The surface this nanobody covers is a largely hydrophobic patch where helices meet strands on its target, a polymerase nucleotidyl transferase domain-containing protein. Every structure and binding effect described here comes from computation, and none from measurement.

Target sequence: METTDRIYSARAAYAALLESSLKRVVTVLSGLEGIKRISLVGSYARGRADLFTDLDILVVMDTDLSFIDRLRMLYPLLALPVDLDLLCYTPGELERMQDRPFIKHLRREEVVLYETSTS

Starting nanobody: QVQLVESGGGLVRPGGSLRLSCAASGSISSFFYMGWYRQAPGKQRELVARINIFGGTNYADSVKGRFTISRDNAKNAVYLQMNSLKPEDTAVYYCNAQEGLFLPVNYWGQGTQVTVSS

Here is the predicted structure of the unmutated complex.
């Protein structure tokens, strides 16, 4: 029987890495021009650390960059010890896509971490 | 071990206001969430409002626009300003502190009664 202390310590250490990584994501990204919202999405939004393999982050920002170029700009800003999945939409894109099943699912699962009060 | 003590509950007429306070026995600056839950007789405890360490807030749909959560780390306190109160808001209100996000540990206050009645 594996010792309970070793299993708990490993899960606690990974959960701490996820939390510190999340704090870094919000700190770095909230400083960018145009940021409107930063959210945790997916199963991590429900706080189940033992199911996490990566952080799933929704970023809403004003930008003229293409979808791919946003990710090329954002990922290098974040040197994290955990895997990170970013989605970055503009407010206008989310409005236009509001009826798509994927977007409805994201919004239902969304835990807002950071949001400006105005656009 | 953090202890949470609620205050500010009471009897109020519909349309009135109350401000709930939650005093913590220690620093609240490191808790990922501080929040308010409520439980009416015969119902499950439900989230009312919570605030994360970044200042982001979440509200139940039933209270959006009427209730405002805030925190004061210097005073180790969390507040719930409740405006435009309705009879449906009648419940025991509990302060909650959540240490951590991914392996959370929750602390609860004893609760304070809010009664909205004409």
């Amino acid at each position: 029987m594996e010792t309970t202390d070793r299993i708990y310590s490993a899960r606690a250490a990974y959960a701490a890495l996820l939390e510190s990584s999340l704090k870094r994501v919000v700190t770095v990204l909230s400083g960018l021009e145009g940021i409107k919202r930063i959210s945790l999405v997916g199963s991590y939004a429900r706080g189940r650390a033992d199911l996490f393999t990566d952080l799933d982050i929704l970023v809403v920002m004003d930008t003229d960059l293409s979808f791919i170029d946003r990710l090329r700009m954002l990922y290098p800003l974040l040197a994290l010890p955990v895997d990170l999945d970013l989605l970055c939409y503009t407010p206008g894109e989310l409005e236009r896509m509001q009826d798509r099943p994927f977007i409805k699912h994201l919004r239902r699962e969304e835990v807002v971490l950071y949001e400006t009060s105005t656009s | 071990q953090v202890q949470l003590v609620e205050s500010g509950g009471g009897l109020v007429r519909p349309g009135g206001s109350l401000r709930l306070s939650c005093a913590a026995s220690g620093s609240i600056s490191s808790f990922f969430y501080m929040g308010w839950y409520r439980q009416a007789p015969g119902k499950q405890r439900e989230l009312v409002a919570r605030i994360n360490i970044f200042g982001g807030t979440n509200y139940a749909d039933s209270v959006k626009g009427r209730f405002t959560i805030s925190r004061d780390n210097a005073k180790n306190a969390v507040y719930l300003q409740m405006n435009s109160l309705k009879p449906e808001d009648t419940a025991v209100y509990y302060c909650n502190a959540q240490e951590g996000l991914f392996l959370p540990v929750n602390y609860w206050g004893q609760g304070t009664q809010v009664t909205v009645s004409s």

Residues are numbered sequentially along each chain, not by an antibody scheme. At the outset, the binder's CDR1 rests F32 against target L22 and L113. CDR2 reaches helical K23 and V26 and the strand around L113, while CDR3 sets F102 among target A15, L18, E19, L22, L40, Y44 and L55. Each candidate carries swaps in the binder and is compared with the current lead, initially this starting design.

What happens with F54W in CDR2 and L101F in CDR3? The candidate is predicted to bind better. W54 covers target K23, V26 and L113 as phenylalanine did, but with a broader ring. F101 keeps leucine's backbone hydrogen bond to target E19 and adds contact with L40. Either enlargement could bury more hydrophobic surface, and both pass into the new lead.

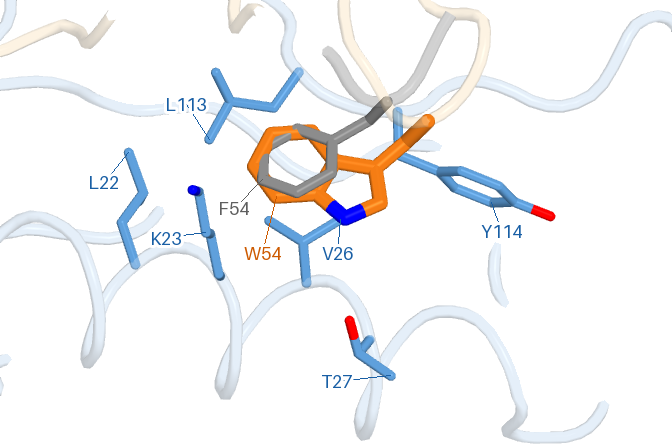
F54W beside target K23, V26 and L113, with the old side chain gray, the new one orange and target residues blue. The close-ups each come from a single predicted structure, whose polar contacts are dashed; a bond that most other predictions lack is treated as absent in the text.

How does the lead respond to Y33G in CDR1 with W54D? It ranks far lower, and no reliable bound structure emerges. Y33 only grazed target V111, whereas W54 lay across K23, V26 and L113. Aspartate is a poor cover for that mostly nonpolar surface, though glycine may also loosen CDR1.

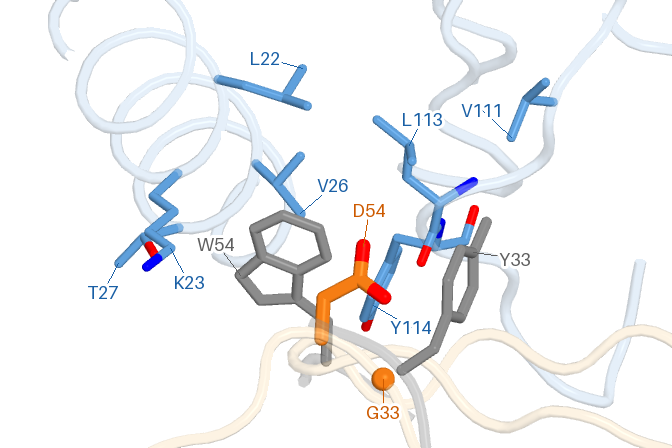
W54D and Y33G, overlaid on the earlier pose, near target K23, V26, V111 and L113.

What do two asparagines, F32N and F101N, do? They are predicted to weaken binding sharply. N32 leaves target L22 and L113 to hydrogen bond with E19. N101 keeps the backbone bond, adds another to E19 and touches L22, but no longer reaches L40. Binder I53 also loses target K23. The new polar contacts apparently cannot repay the loss of both rings.

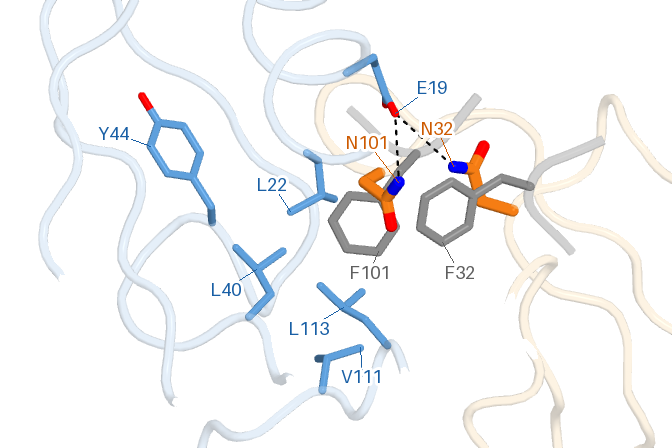
F101N and F32N with target E19, L22, L40 and L113.

Where do F101L and F102L leave the design? Predicted binding is much worse, with no dependable pose. In the lead, F101 meets target L40, and F102 nestles among A15, L18, E19, L22 and Y44. Leucine is also hydrophobic, so size and shape probably matter here. Since L101 works in the starting design, suspicion falls mainly on position 102.

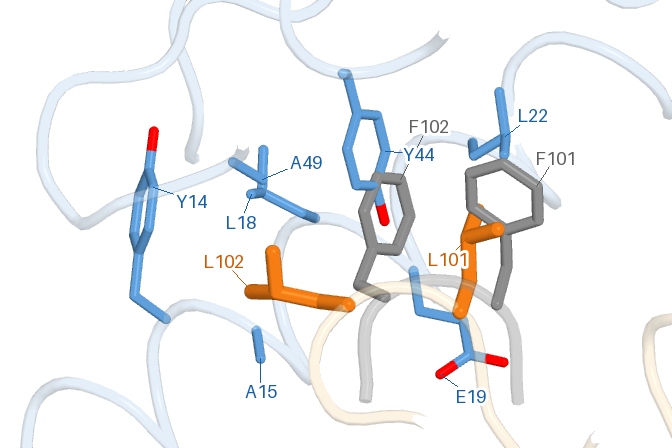
F102L and F101L near target A15, L18, E19, L22 and Y44.

What about S30V and F32Y, both in CDR1? This pair is predicted to be very damaging. S30 brushed target K23, and V30 finds no lasting partner. Y32 keeps target L22 but trades L113 for E19, while binder F101 picks up L22. The added hydroxyl may displace the ring, though such modest changes hardly explain so large a drop.

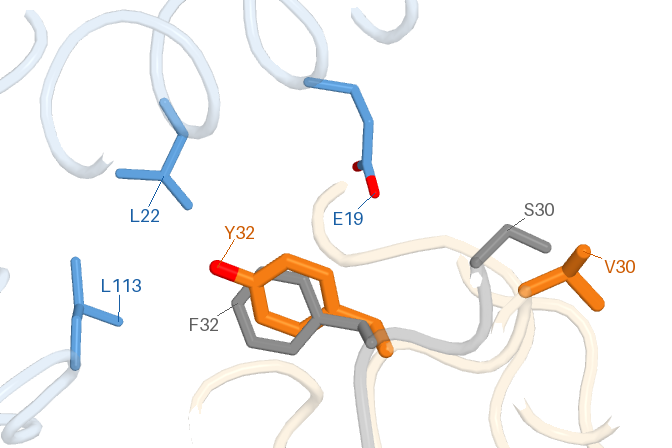
F32Y and S30V with target E19, L22 and L113.

How does F32P fare alongside G100D in CDR3? The swaps are predicted to diminish binding greatly, leaving the placement uncertain. F32 contacted target L22 and L113, and G100 lay just within reach of E19. Proline may distort CDR1, and aspartate would bring a negative charge near that glutamate.

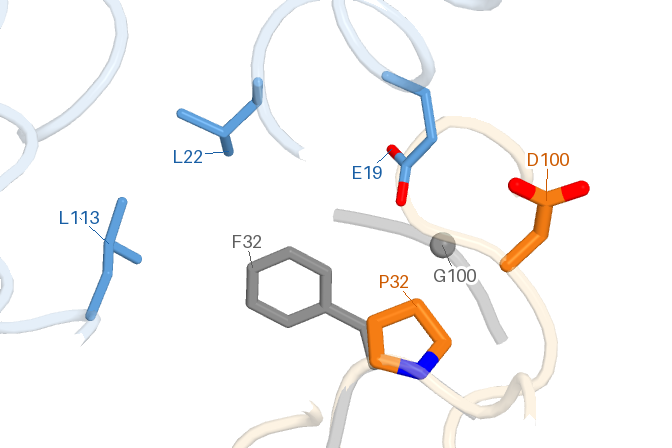
F32P and G100D, overlaid on the earlier pose, beside target E19, L22 and L113.

What follows from F102D and L103D at the CDR3 tip? The candidate falls far lower in rank and has no trustworthy pose. F102 occupied the pocket around target L18, L22 and Y44, and L103 leaned on A12 and A15. Burying carboxylates there, close to target E19, is likely to be costly.

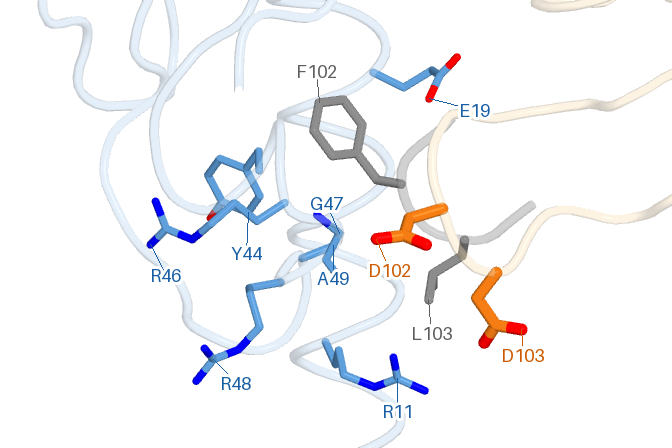
F102D and L103D, overlaid on the earlier pose, near target R11, E19 and Y44.

And G100V combined with F102S? Binding is predicted to be far worse, and the complex cannot be modelled with confidence. Serine is too small to replace the ring against target L18, L22 and Y44. Valine may also restrict the loop where glycine skimmed target E19.

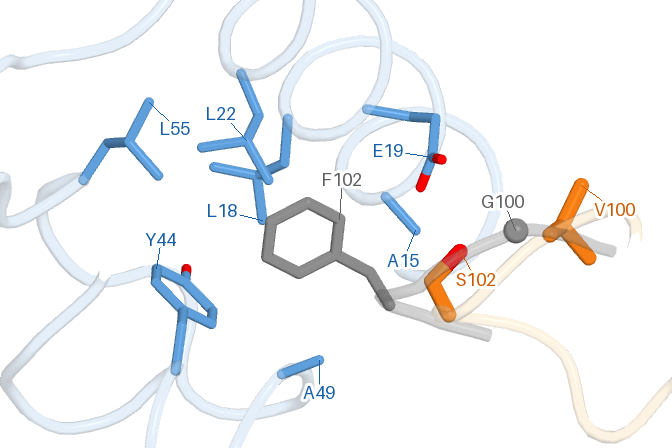
F102S and G100V, overlaid on the earlier pose, with target L18, E19, L22 and Y44.

What if F102S comes with G56P in CDR2? This candidate ranks lower. S102 retains only target Y44, giving up A15, L18, E19 and L22, and binder F32 slips off target L113. Where G56 scarcely met L113, proline lies against target V112, L113 and Y114, and binder N52 gains a hydrogen bond to the V112 backbone. These gains may soften the cost of the vacated pocket.

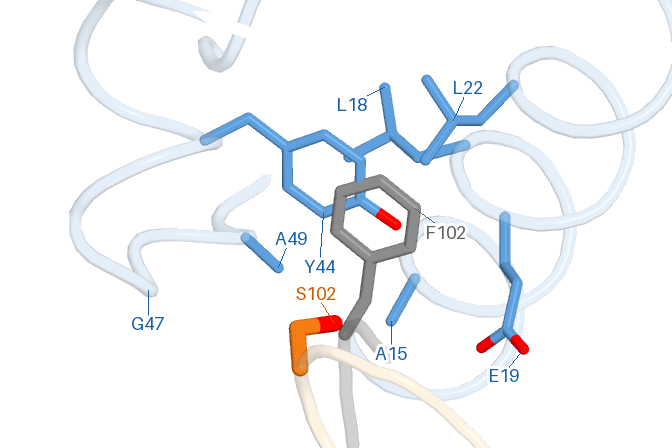
F102S among target A15, L18, E19, L22 and Y44.

What is the effect of F32D with Y33W? Together they are predicted to boost binding. D32 gives up the ring's contacts with target L22 and L113 but forms a salt bridge with K23, despite the like charge of nearby E19. W33 presses on target V111, which tyrosine only grazed. Binder N52 and G56 gain hydrogen bonds to the backbone of target V112 and L113 respectively, although I53, F101 and L103 shed some contacts. Charge pairing and a closer fit along the strand plausibly outweigh the losses, and both swaps join the lead.

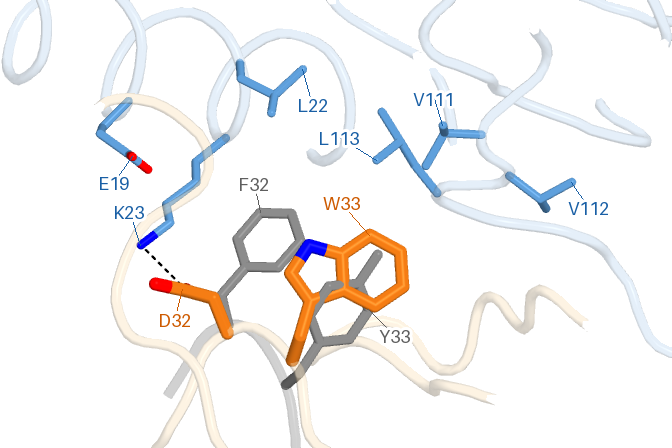
F32D and Y33W beside target E19, K23, V111 and L113.

How do G56V and G100Y compare with the current lead? They are predicted to weaken binding severely, and no credible pose is found. G56 made a backbone hydrogen bond with target L113, and G100 sat at the edge of E19. Either replacement adds bulk where there was no side chain, and this pair alone cannot show which matters.

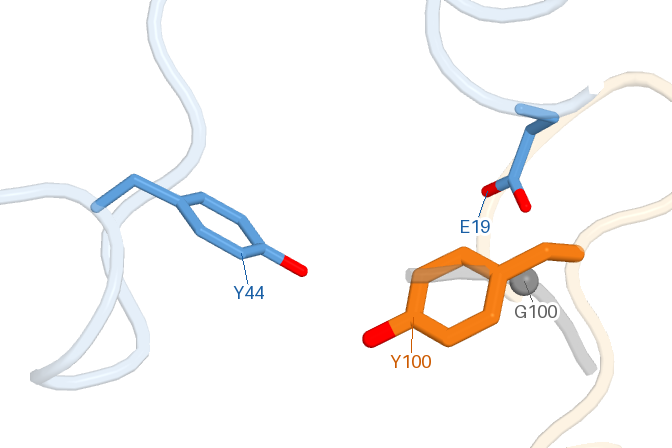
G100Y, overlaid on the earlier pose, near target E19 and Y44.

What comes of G100S and L103R? They are predicted to be tolerated, ranking about level with the lead, which stays. S100 hydrogen bonds to target E19, which glycine hardly reached, while binder F102 loses its backbone bond to that residue. R103 keeps leucine's contact with target A15 but drops R11, and binder I53 regains target K23. Gains and losses seem to cancel.

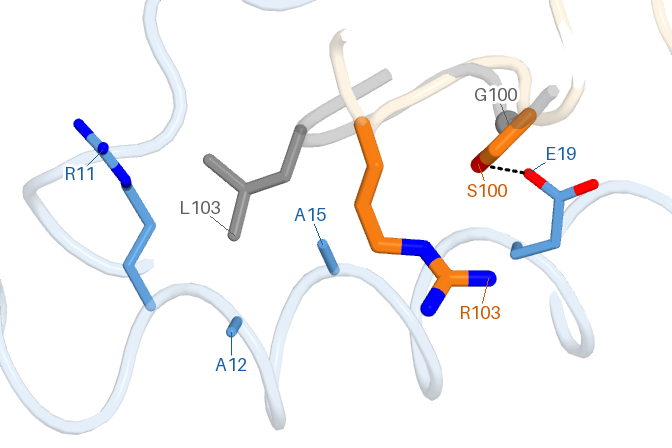
L103R and G100S with target R11, A15 and E19.

How does N58A in CDR2 perform with F102M? The candidate is predicted to bind worse. Alanine loses N58's contact with target V111 and its hydrogen bond to the V112 backbone. M102 keeps target L18, E19 and Y44 but misses L22 and L55, and binder L103 loses target R11. Flexible methionine may fill the pocket less fully than a ring, though the strand losses could matter as much.

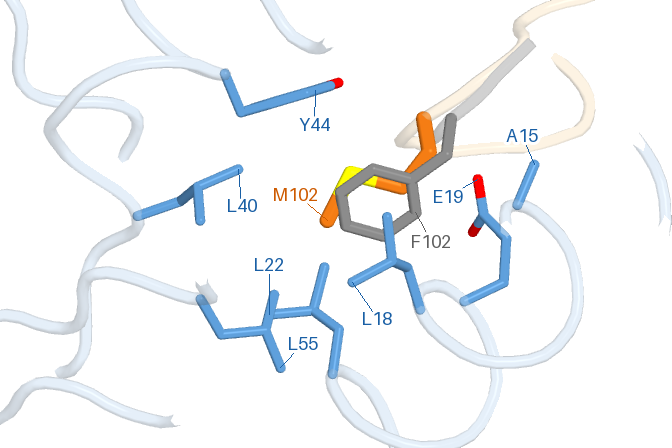
F102M among target L18, E19, L22, Y44 and L55.

What does pairing F101N with F102L do? It is predicted to diminish binding. N101 adds a hydrogen bond to target E19 and keeps L22, but loses F101's links to Y44 and L113. L102 still reaches most of the pocket and adds target L40. The strand hydrogen bonds from binder N52 and G56 also disappear, suggesting that smaller CDR3 side chains affect how the whole binder sits.

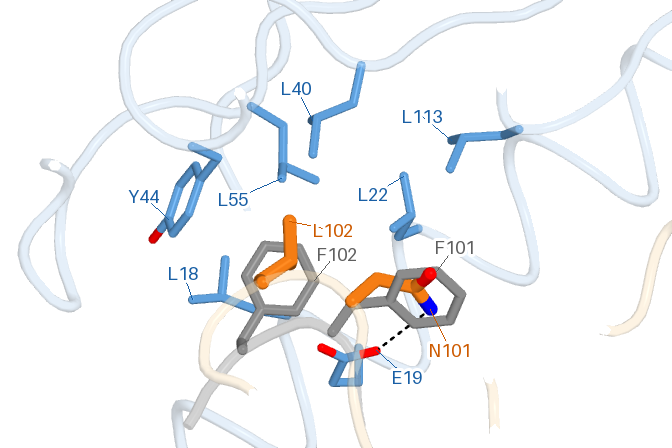
F102L and F101N with target E19, L22, L40, Y44 and L113.

Where does N58F with F102N land? It ranks much lower, without a convincing bound arrangement. Phenylalanine cannot make asparagine's side-chain hydrogen bond, and N58 was bonded to the target V112 backbone. N102 offers a small polar group to the pocket lined by target L18, L22, Y44 and L55. Both exchanges plausibly mismatch their surroundings.

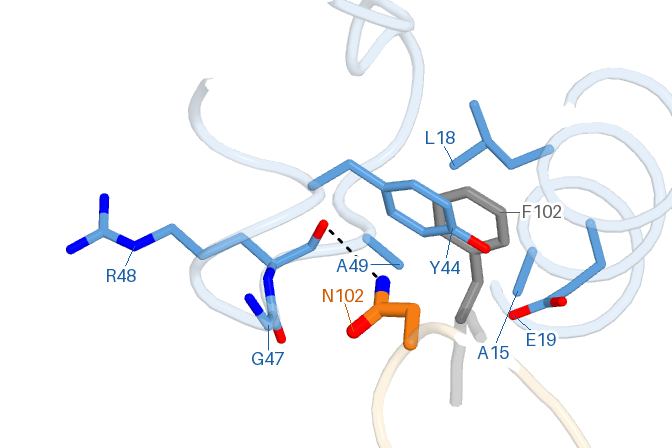
F102N, overlaid on the earlier pose, near target A15, L18, E19 and Y44.

What results from W33Y together with G56V? The pair is predicted to be advantageous, and both swaps are kept. V56 exchanges glycine's backbone bond to target L113 for side-chain contact with V112 and Y114. The restored Y33 only skims target V111, where tryptophan sat closely. Binder N52 and N58 lose some strand contacts, while F102 gains target L40. Added nonpolar contact at 56 may explain the gain, and it suggests that the earlier G56V candidate suffered from G100Y or from keeping W33.

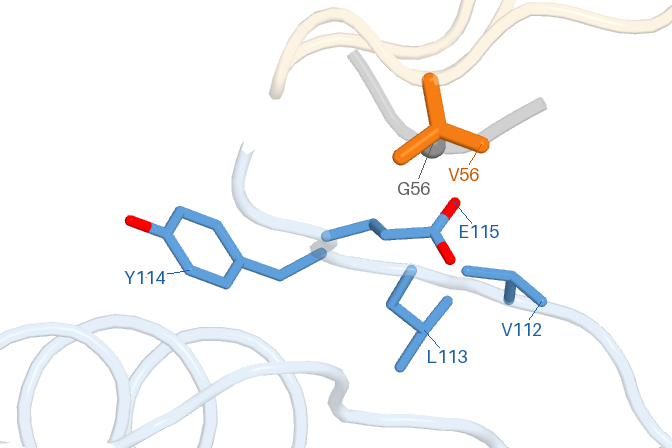
G56V beside target V112, L113 and Y114.

This is the best design overall. It carries F32D, F54W, G56V and L101F, has a confidently modelled interface, and is predicted to bind far better than the start.

Final sequence: QVQLVESGGGLVRPGGSLRLSCAASGSISSFDYMGWYRQAPGKQRELVARINIWGVTNYADSVKGRFTISRDNAKNAVYLQMNSLKPEDTAVYYCNAQEGFFLPVNYWGQGTQVTVSS

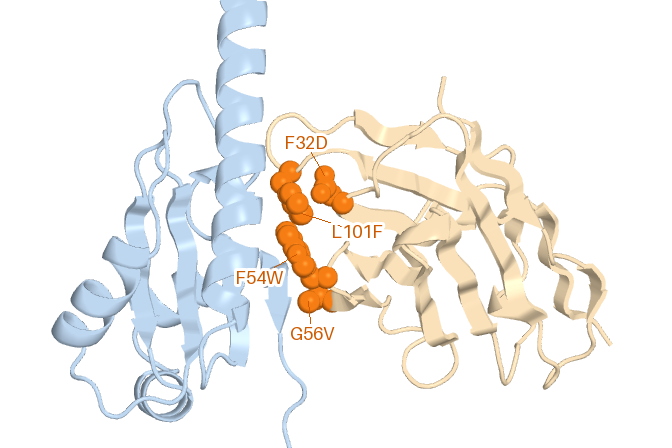
The final complex, with the target pale blue, the binder pale orange and side chains that differ from the start as orange spheres.

Above all, the predictions favor phenylalanine at binder position 102, filling the pocket of target L18, L22, L40, Y44 and L55. Every candidate replacing it ranks lower, though each carries a second swap. They also favor an aromatic at 101 against target L22 and L113, with the backbone of both CDR3 residues hydrogen bonding to target E19. CDR2 does best with tryptophan at 54 over target K23, V26 and L113, valine at 56 against V112 and Y114, and N52 bonding to the strand backbone. At 32, aspartate paired with target K23 is favored, while candidates with asparagine, tyrosine or proline rank far lower.

The predictions argue against small, polar or charged side chains at 102, aspartate at 54, and trading the ring at 101 for extra hydrogen bonds. Position 100 appears to suit glycine or serine rather than anything bulky or acidic, and 103 accepts leucine or, alongside S100, arginine next to target A15.